The target was a bacterial DUF2203 domain-containing protein.

Target sequence: MADEENEQEAPEPRLFTLPEAERTRREIEPVLIEAIELRKKLAPLVEELGAISARIQWVGGSVIPYEKTARLRFEHDHLAESLKAALERIQSTGCLIKDLDTGLLDFPAIINNEQVYLCWRLGEERIRFWHRQNEGFAGRKPLNPGDAGPNSPVQ

Starting binder sequence: MLTLFNVDERKLRKFKKALRKARKENPKKLFSKKEIKKIFLEAVKDEPGEPNFQMAFIDLEIFDLN

A model of the two together, with the target as the first chain:
Amino acid sequence: MADEENEQEAPEPRLFTLPEAERTRREIEPVLIEAIELRKKLAPLVEELGAISARIQWVGGSVIPYEKTARLRFEHDHLAESLKAALERIQSTGCLIKDLDTGLLDFPAIINNEQVYLCWRLGEERIRFWHRQNEGFAGRKPLNPGDAGPNSPVQ
Amino acid sequence: MLTLFNVDERKLRKFKKALRKARKENPKKLFSKKEIKKIFLEAVKDEPGEPNFQMAFIDLEIFDLN
């Protein structure tokens, strides 16, 4: 029985022109920075809580650091909620987070009737590169004048 | 429908199912990130498209505390 919403193929991607992608990039750049920092704070909490859980499995429940565990879980839940909100904000624009650690974003676009990704990484002043959807960051190419420009179709 | 983390929902479901199975079979084991990555890649090996382990792992960090 295939009643899993697993068949929700991602809807058609939102397509960006270059000016639209630049505007979106500027708007979400602070949110992306926040997401990166929140994740940095979250990761060690996940590791510490996992280690506590594993030790309880080995030793049993008689030596449970209840107060510390409750504090760590409270802190984790707070950071996780904030991180979830930041990621949802970025993704609601239609861009793709390709690597959160480096701040790598892809914006679906069309160049010469081919659906591609406009590619930008945190620290770059503007979107200056693109790559085919079967290529990654290493295969990105400089944009030519008019590629995905103001008059490009918005699909 | 839009997924929250750019991870194919089918891949994420297969991954979480495989991880739950592995944890049930070894309830006292703390799986390393490398071991979790191996479980992910095996679970989605037949799925088209680029596997996005980083976002799948972030999903675990947010929603699944072990």

All structures and binding outcomes described here were computed, and none was measured experimentally.

The first trial made the substitution M1→Q in the starting design, which served as the reference, and predicted binding was essentially unaltered. At the tip of the binder's N-terminal loop, M1 had only grazed target Q8, and glutamine found no lasting partner. Binder L4 also lost its contact with target E88, apparently at little cost. The substitution was not kept.

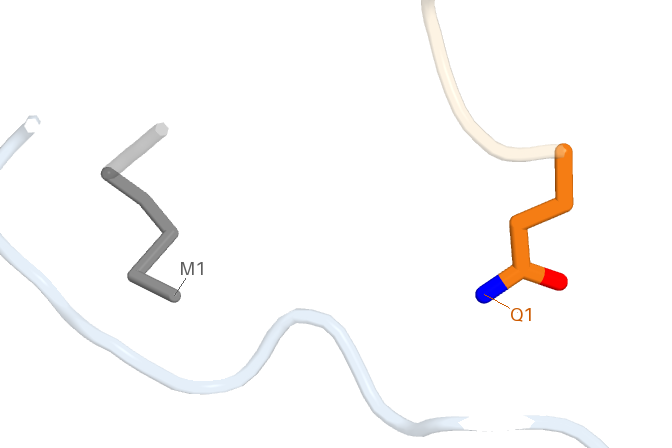
M1→Q, with the old binder laid onto the new pose and no target residue near enough to draw; in all close-ups the old side chain is gray, the new one orange and target residues blue. Throughout, dashed lines are the polar contacts of just the one model drawn; the text follows the consensus of the predictions, so the two can differ.

The F63→P variant looked like a far worse binder than the reference in the prediction. F63, in the binder's third helix, had rested against target K84, and with proline the binder could not be placed reliably. An aromatic ring can cover the hydrocarbon stem of a lysine, and losing that cover probably mattered. Proline may also have strained the helix.

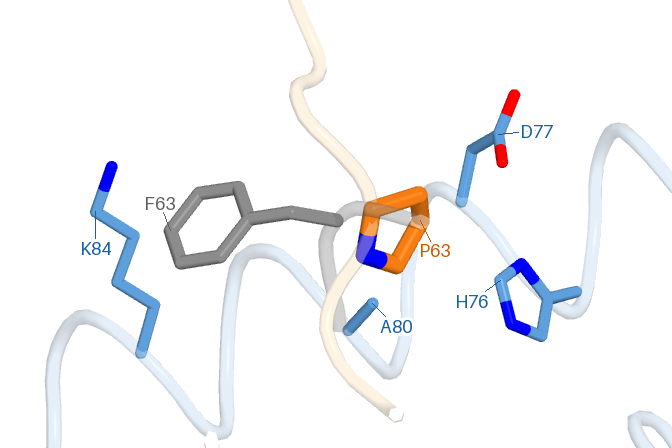
F63→P, with target H76, D77, A80 and K84.

In this binder, Q54→S boosted predicted binding. The third-helix glutamine had hydrogen-bonded to target D99 and D101 and lain against D99 and L100. Serine gave up both bonds to the aspartates but kept the contact with D99 and a hydrogen bond to the L100 backbone. Meanwhile, salt bridges formed from binder K33 to target D101 and from binder E50 to target K98, and binder L30 reached target A51. The shorter side chain probably made room for charge pairing worth more than the lost bonds. This variant became the reference.

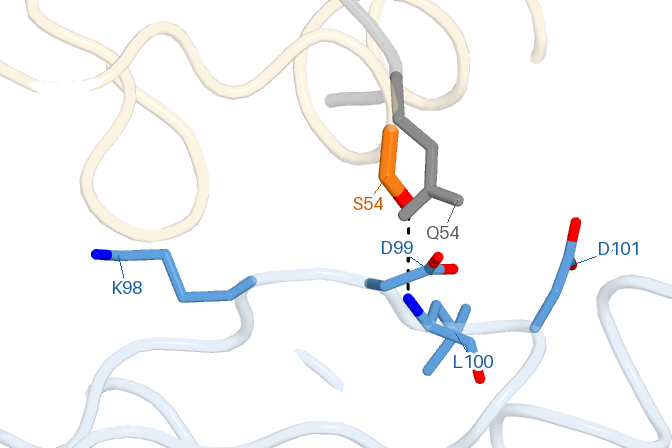
Q54→S, with target K98, D99, L100 and D101.

Carrying F57→Y, the binder formed a modelled interaction that roughly matched that of the reference. Both rings only brushed target R39 from the third helix, so the added hydroxyl seemed to find no useful partner. F57 was retained.

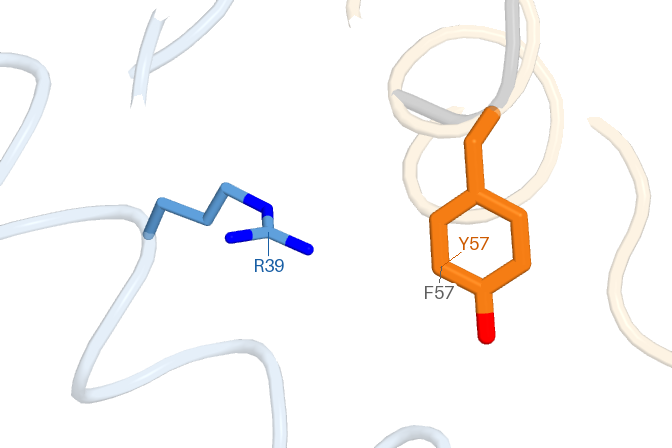
F57→Y, with target R39.

Given E61→T, the model expected greatly diminished binding. From the third helix, E61 had formed a salt bridge with target R39, touched V46 and hydrogen-bonded through its backbone to H76. The threonine variant had no dependable bound position. Threonine is short and uncharged, and the loss of the pairing with R39 was the likeliest cause.

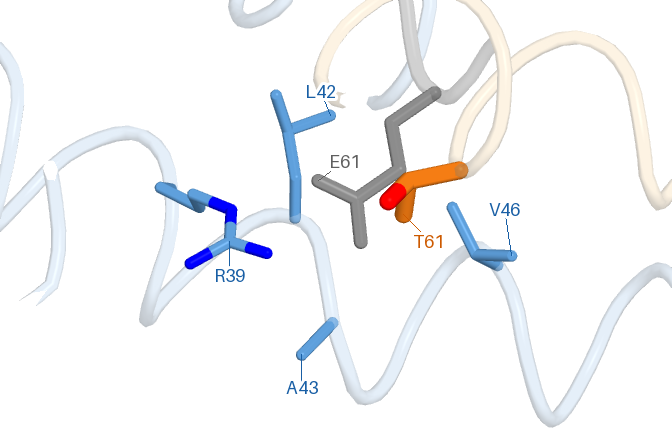
E61→T, with target R39, L42, A43 and V46.

The F63→M variant was predicted to be a much poorer binder than the reference. Methionine did not maintain the contact with target K84, and the binder shifted. Its F5 lost a backbone hydrogen bond to target Q91, and its L65 came away from target V46 and R73. Since methionine is hydrophobic and suits a helix, this result and the proline one together suggested a need for the broad, rigid ring itself.

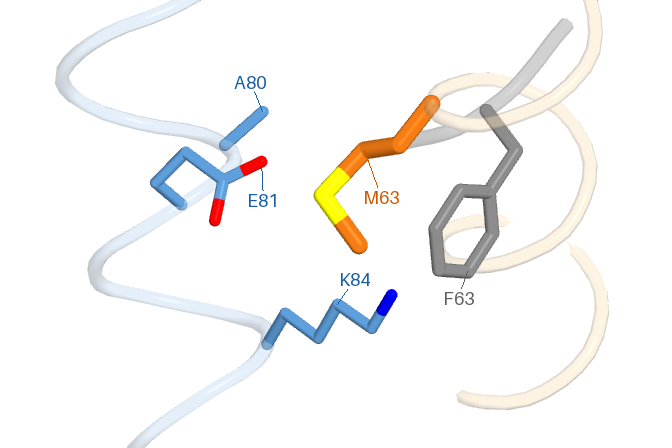
F63→M, with target A80, E81 and K84.

The substitution E9→K, in the binder's first helix, improved predicted binding. Neither residue held a persistent contact with the target, and binder L30 and M55 actually lost their respective contacts with target A51 and L87. The contacts therefore did not explain the gain, although reversing a charge could have acted at longer range on this acidic target. The variant, now bearing both K9 and S54, became the reference.

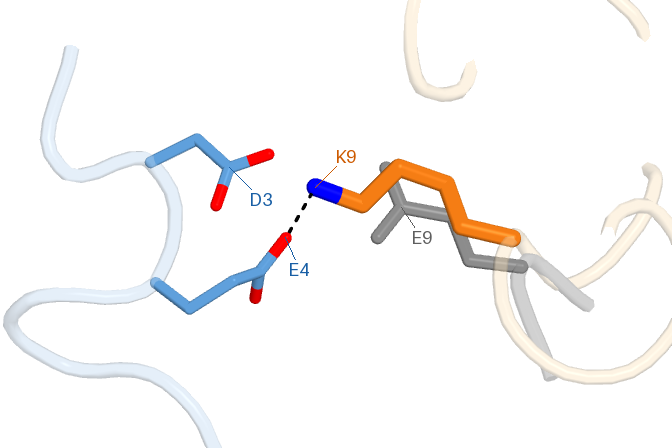
E9→K, with target D3 and E4.

With L65→F, the computed interaction was about as strong as that of the reference. In the binder's C-terminal loop, L65 had nestled against target V46, L49, R73 and H76. Phenylalanine kept all of these but R73. This partly hydrophobic patch appeared to accept either nonpolar side chain without rewarding extra bulk, and leucine stayed.

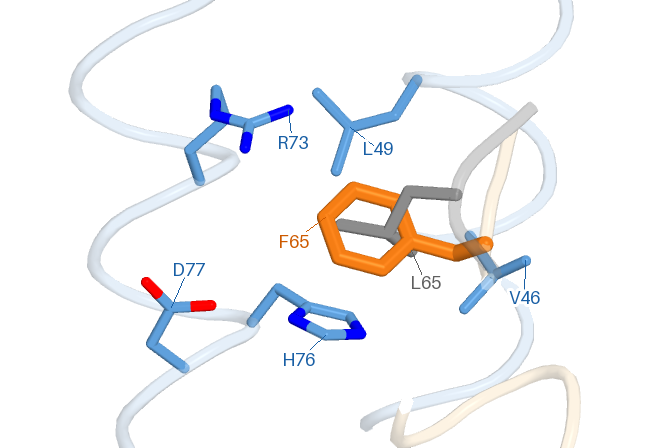
L65→F, with target V46, L49, R73, H76 and D77.

For M55→F, the model expected sharply reduced binding. The third-helix methionine had lain against I97, in a strand of the target, whereas the phenylalanine variant could not be docked with any certainty. Both residues are hydrophobic, so shape was the more probable problem: a flexible chain can settle into a space that excludes a rigid ring.

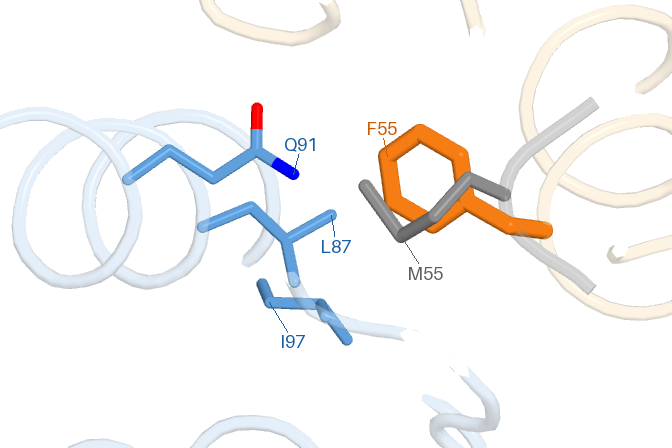
M55→F, with target L87, Q91 and I97.

The F57→D variant emerged from the prediction as a far weaker binder than the reference. F57 had made only glancing contact with target R39, and although aspartate might in principle pair with an arginine, no reliable complex was obtained. That slight contact hardly accounted for the loss. Because tyrosine had been tolerated, the ring may have supported the binder's own fold, and aspartate is also a poor helix former.

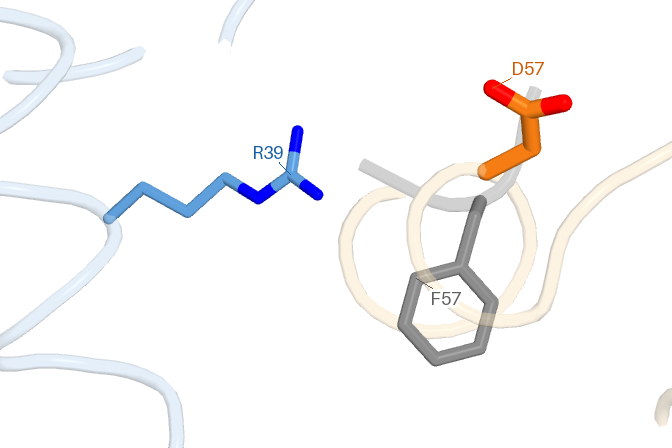
F57→D, with target R39.

In the model, E61→M severely reduced binding. Methionine had the length to preserve a contact with target V46 but no charge to offer R39, and the binder's position again became uncertain. With both a short polar and a long nonpolar replacement faring badly, the glutamate's negative charge appeared to be the essential feature.

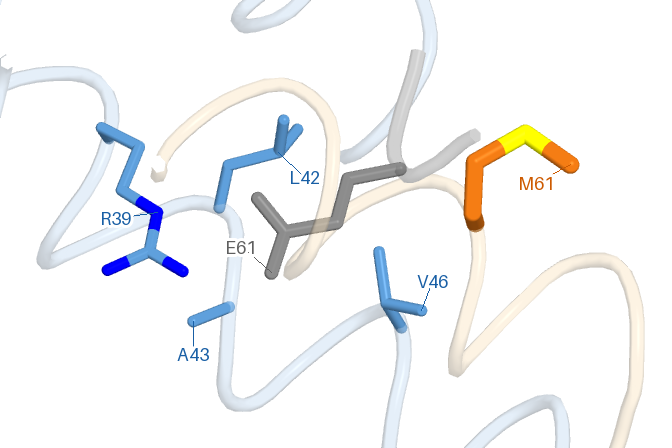
E61→M, with the variant laid onto the earlier design's pose, showing target R39, L42, A43 and V46.

Bearing F5→Y, the binder made a weaker predicted interaction than the reference did. This N-terminal loop residue kept its backbone hydrogen bond to target Q91, and binder L30 regained contact with target A51. Nothing in these contacts accounted for the decline, though a hydroxyl without a partner can be costly to shield from water. F5 was kept.

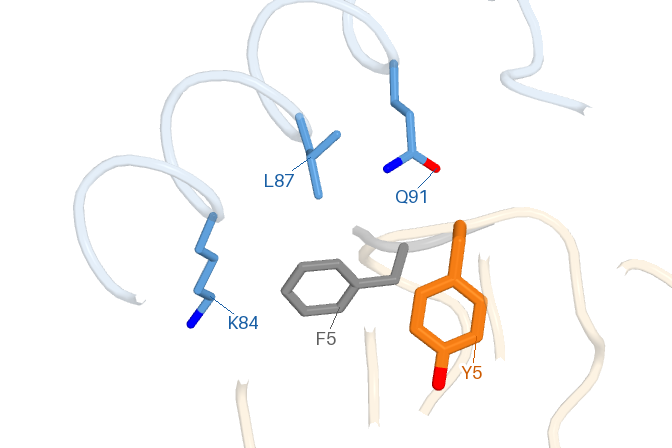
F5→Y, with target K84, L87 and Q91.

Given L4→F, in the same loop, binding was expected to diminish. Leucine had only skimmed target L87, whereas phenylalanine settled against target K84, and binder L30 again reached target A51. The added contact thus brought no benefit. Possibly the ring crowded a lysine already engaged by binder I62 and F63, and the reference remained unchanged.

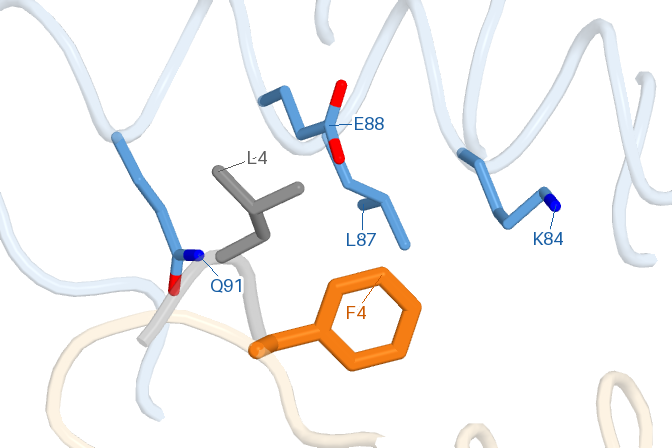
L4→F, with target K84, L87, E88 and Q91.

The I62→D variant appeared in the model to be a much worse binder than the reference. From the third helix, I62 had fitted against A80, L83 and K84 on a target helix, and with aspartate no trustworthy arrangement was found. Burying a charge on this largely nonpolar surface probably cost more than any attraction to K84 could repay.

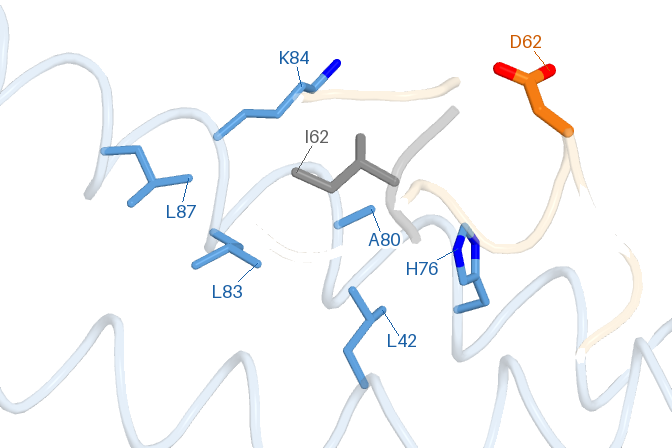
I62→D, with the variant laid onto the earlier design's pose, showing target L42, H76, A80, L83, K84 and L87.

The reversal S54→Q, now made with K9 present, greatly reduced predicted binding. Glutamine recovered its hydrogen bonds to target D99 and D101 and its contact with L100. However, binder K33 lost its salt bridge to D101, and binder E50 moved away from the similarly charged target D106. The extra hydrogen bonds and the relief of that repulsion did not compensate, which supported the inference that glutamine here displaced K33 from a more valuable pairing. Serine was retained.

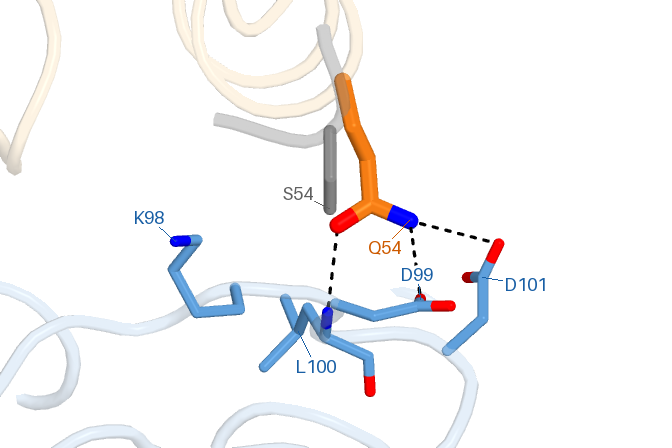
S54→Q, with target K98, D99, L100 and D101.

With I58→M, the modelled interaction was far weaker than that of the reference. The third-helix isoleucine had touched target L100, and methionine extended this contact to R39 and L87, while binder S54 gained a hydrogen bond to target D99. Yet binder E50 drew away from both target K98 and D106, breaking its salt bridge. The longer side chain may have altered how the helix sat, trading an important charge pair for less useful contacts.

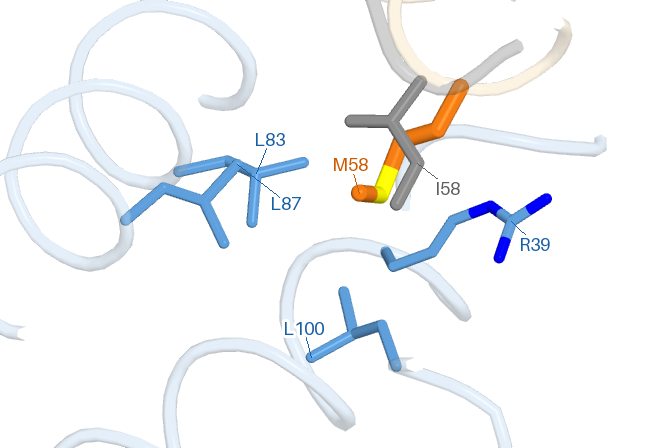
I58→M, with target R39, L83, L87 and L100.

Given E50→Q, the model anticipated a large loss of binding. In the loop before the binder's third helix, E50 had paired with target K98 while lying near the acidic D106. Glutamine preserved the size but removed the charge, and the binder no longer had a well-defined position. The attraction to K98 therefore seemed to outweigh the repulsion from D106.

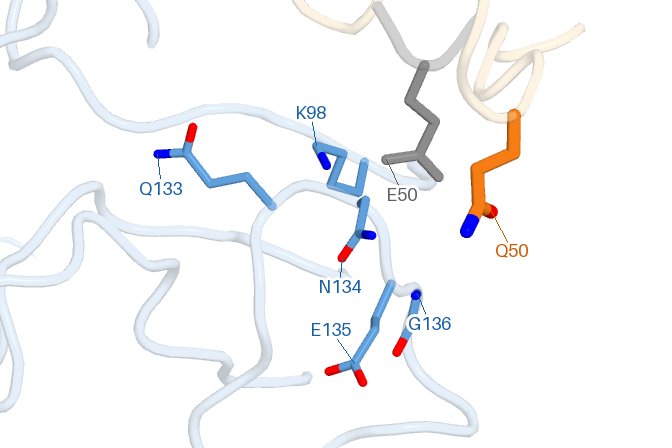
E50→Q, with target K98, Q133, N134, E135 and G136.

The K33→R variant was computed to bind less well than the reference. From the binder's second helix, both residues formed a salt bridge with target D101 while sitting near the positive R39. Binder L30 and M55 regained target A51 and L87, respectively, and binder E50 moved away from target D106. These changes did not explain the decline, although the bulkier arginine may have fitted less comfortably beside R39. Lysine was kept.

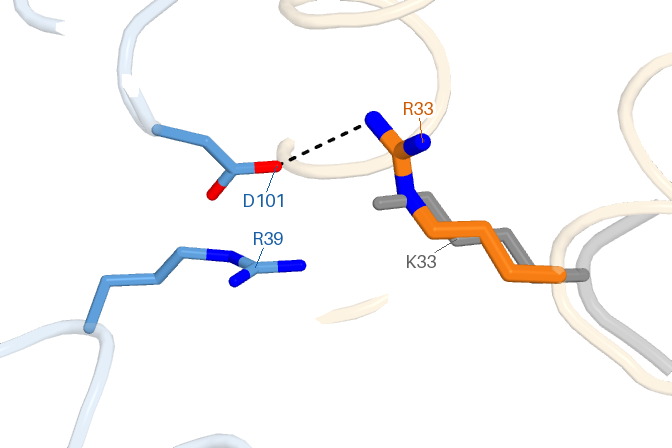
K33→R, with target R39 and D101.

The best design overall carried Q54→S and E9→K. It was predicted to bind far better than the starting design, and its interface was modelled with confidence.

Final binder sequence: MLTLFNVDKRKLRKFKKALRKARKENPKKLFSKKEIKKIFLEAVKDEPGEPNFSMAFIDLEIFDLN

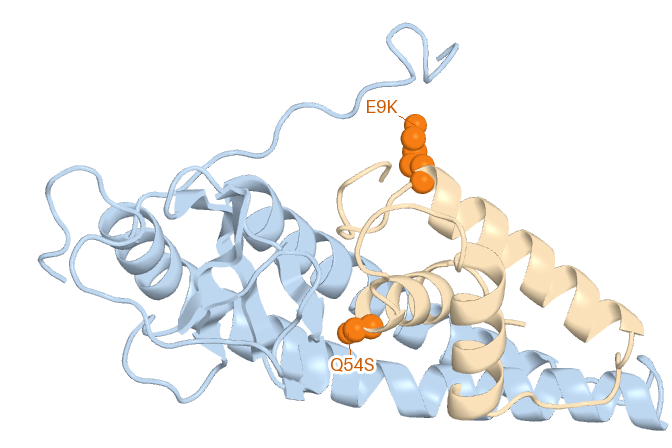
The whole final complex, with the target pale blue, the binder pale orange and the side chains that differ from the start as orange spheres.

Taken together, the predictions favored a binder whose third helix laid closely fitted hydrophobic side chains against the target. These were methionine at binder position 55 against target I97, isoleucine at 58 against L100, isoleucine at 62 against A80, L83 and K84, and phenylalanine at 63 against K84. Position 57 accepted either aromatic residue tried, and position 65 took leucine or phenylalanine against target V46, L49 and H76.

Around this core, the predictions favored complementary charges: binder E61 with target R39, binder E50 with target K98, and binder K33 with target D101. A small serine at binder position 54 appeared to leave room for the last of these while bonding to the target's L100 backbone. Lysine was also preferred to glutamate at binder position 9, for reasons the contacts did not reveal.

The changes to avoid, by these predictions, were neutralizing binder E50 or E61, placing aspartate at 57 or 62, and removing the ring at 63. Longer or bulkier side chains at 4, 5, 33, 54, 55 and 58 were likewise disfavored, even where they added contacts with the target.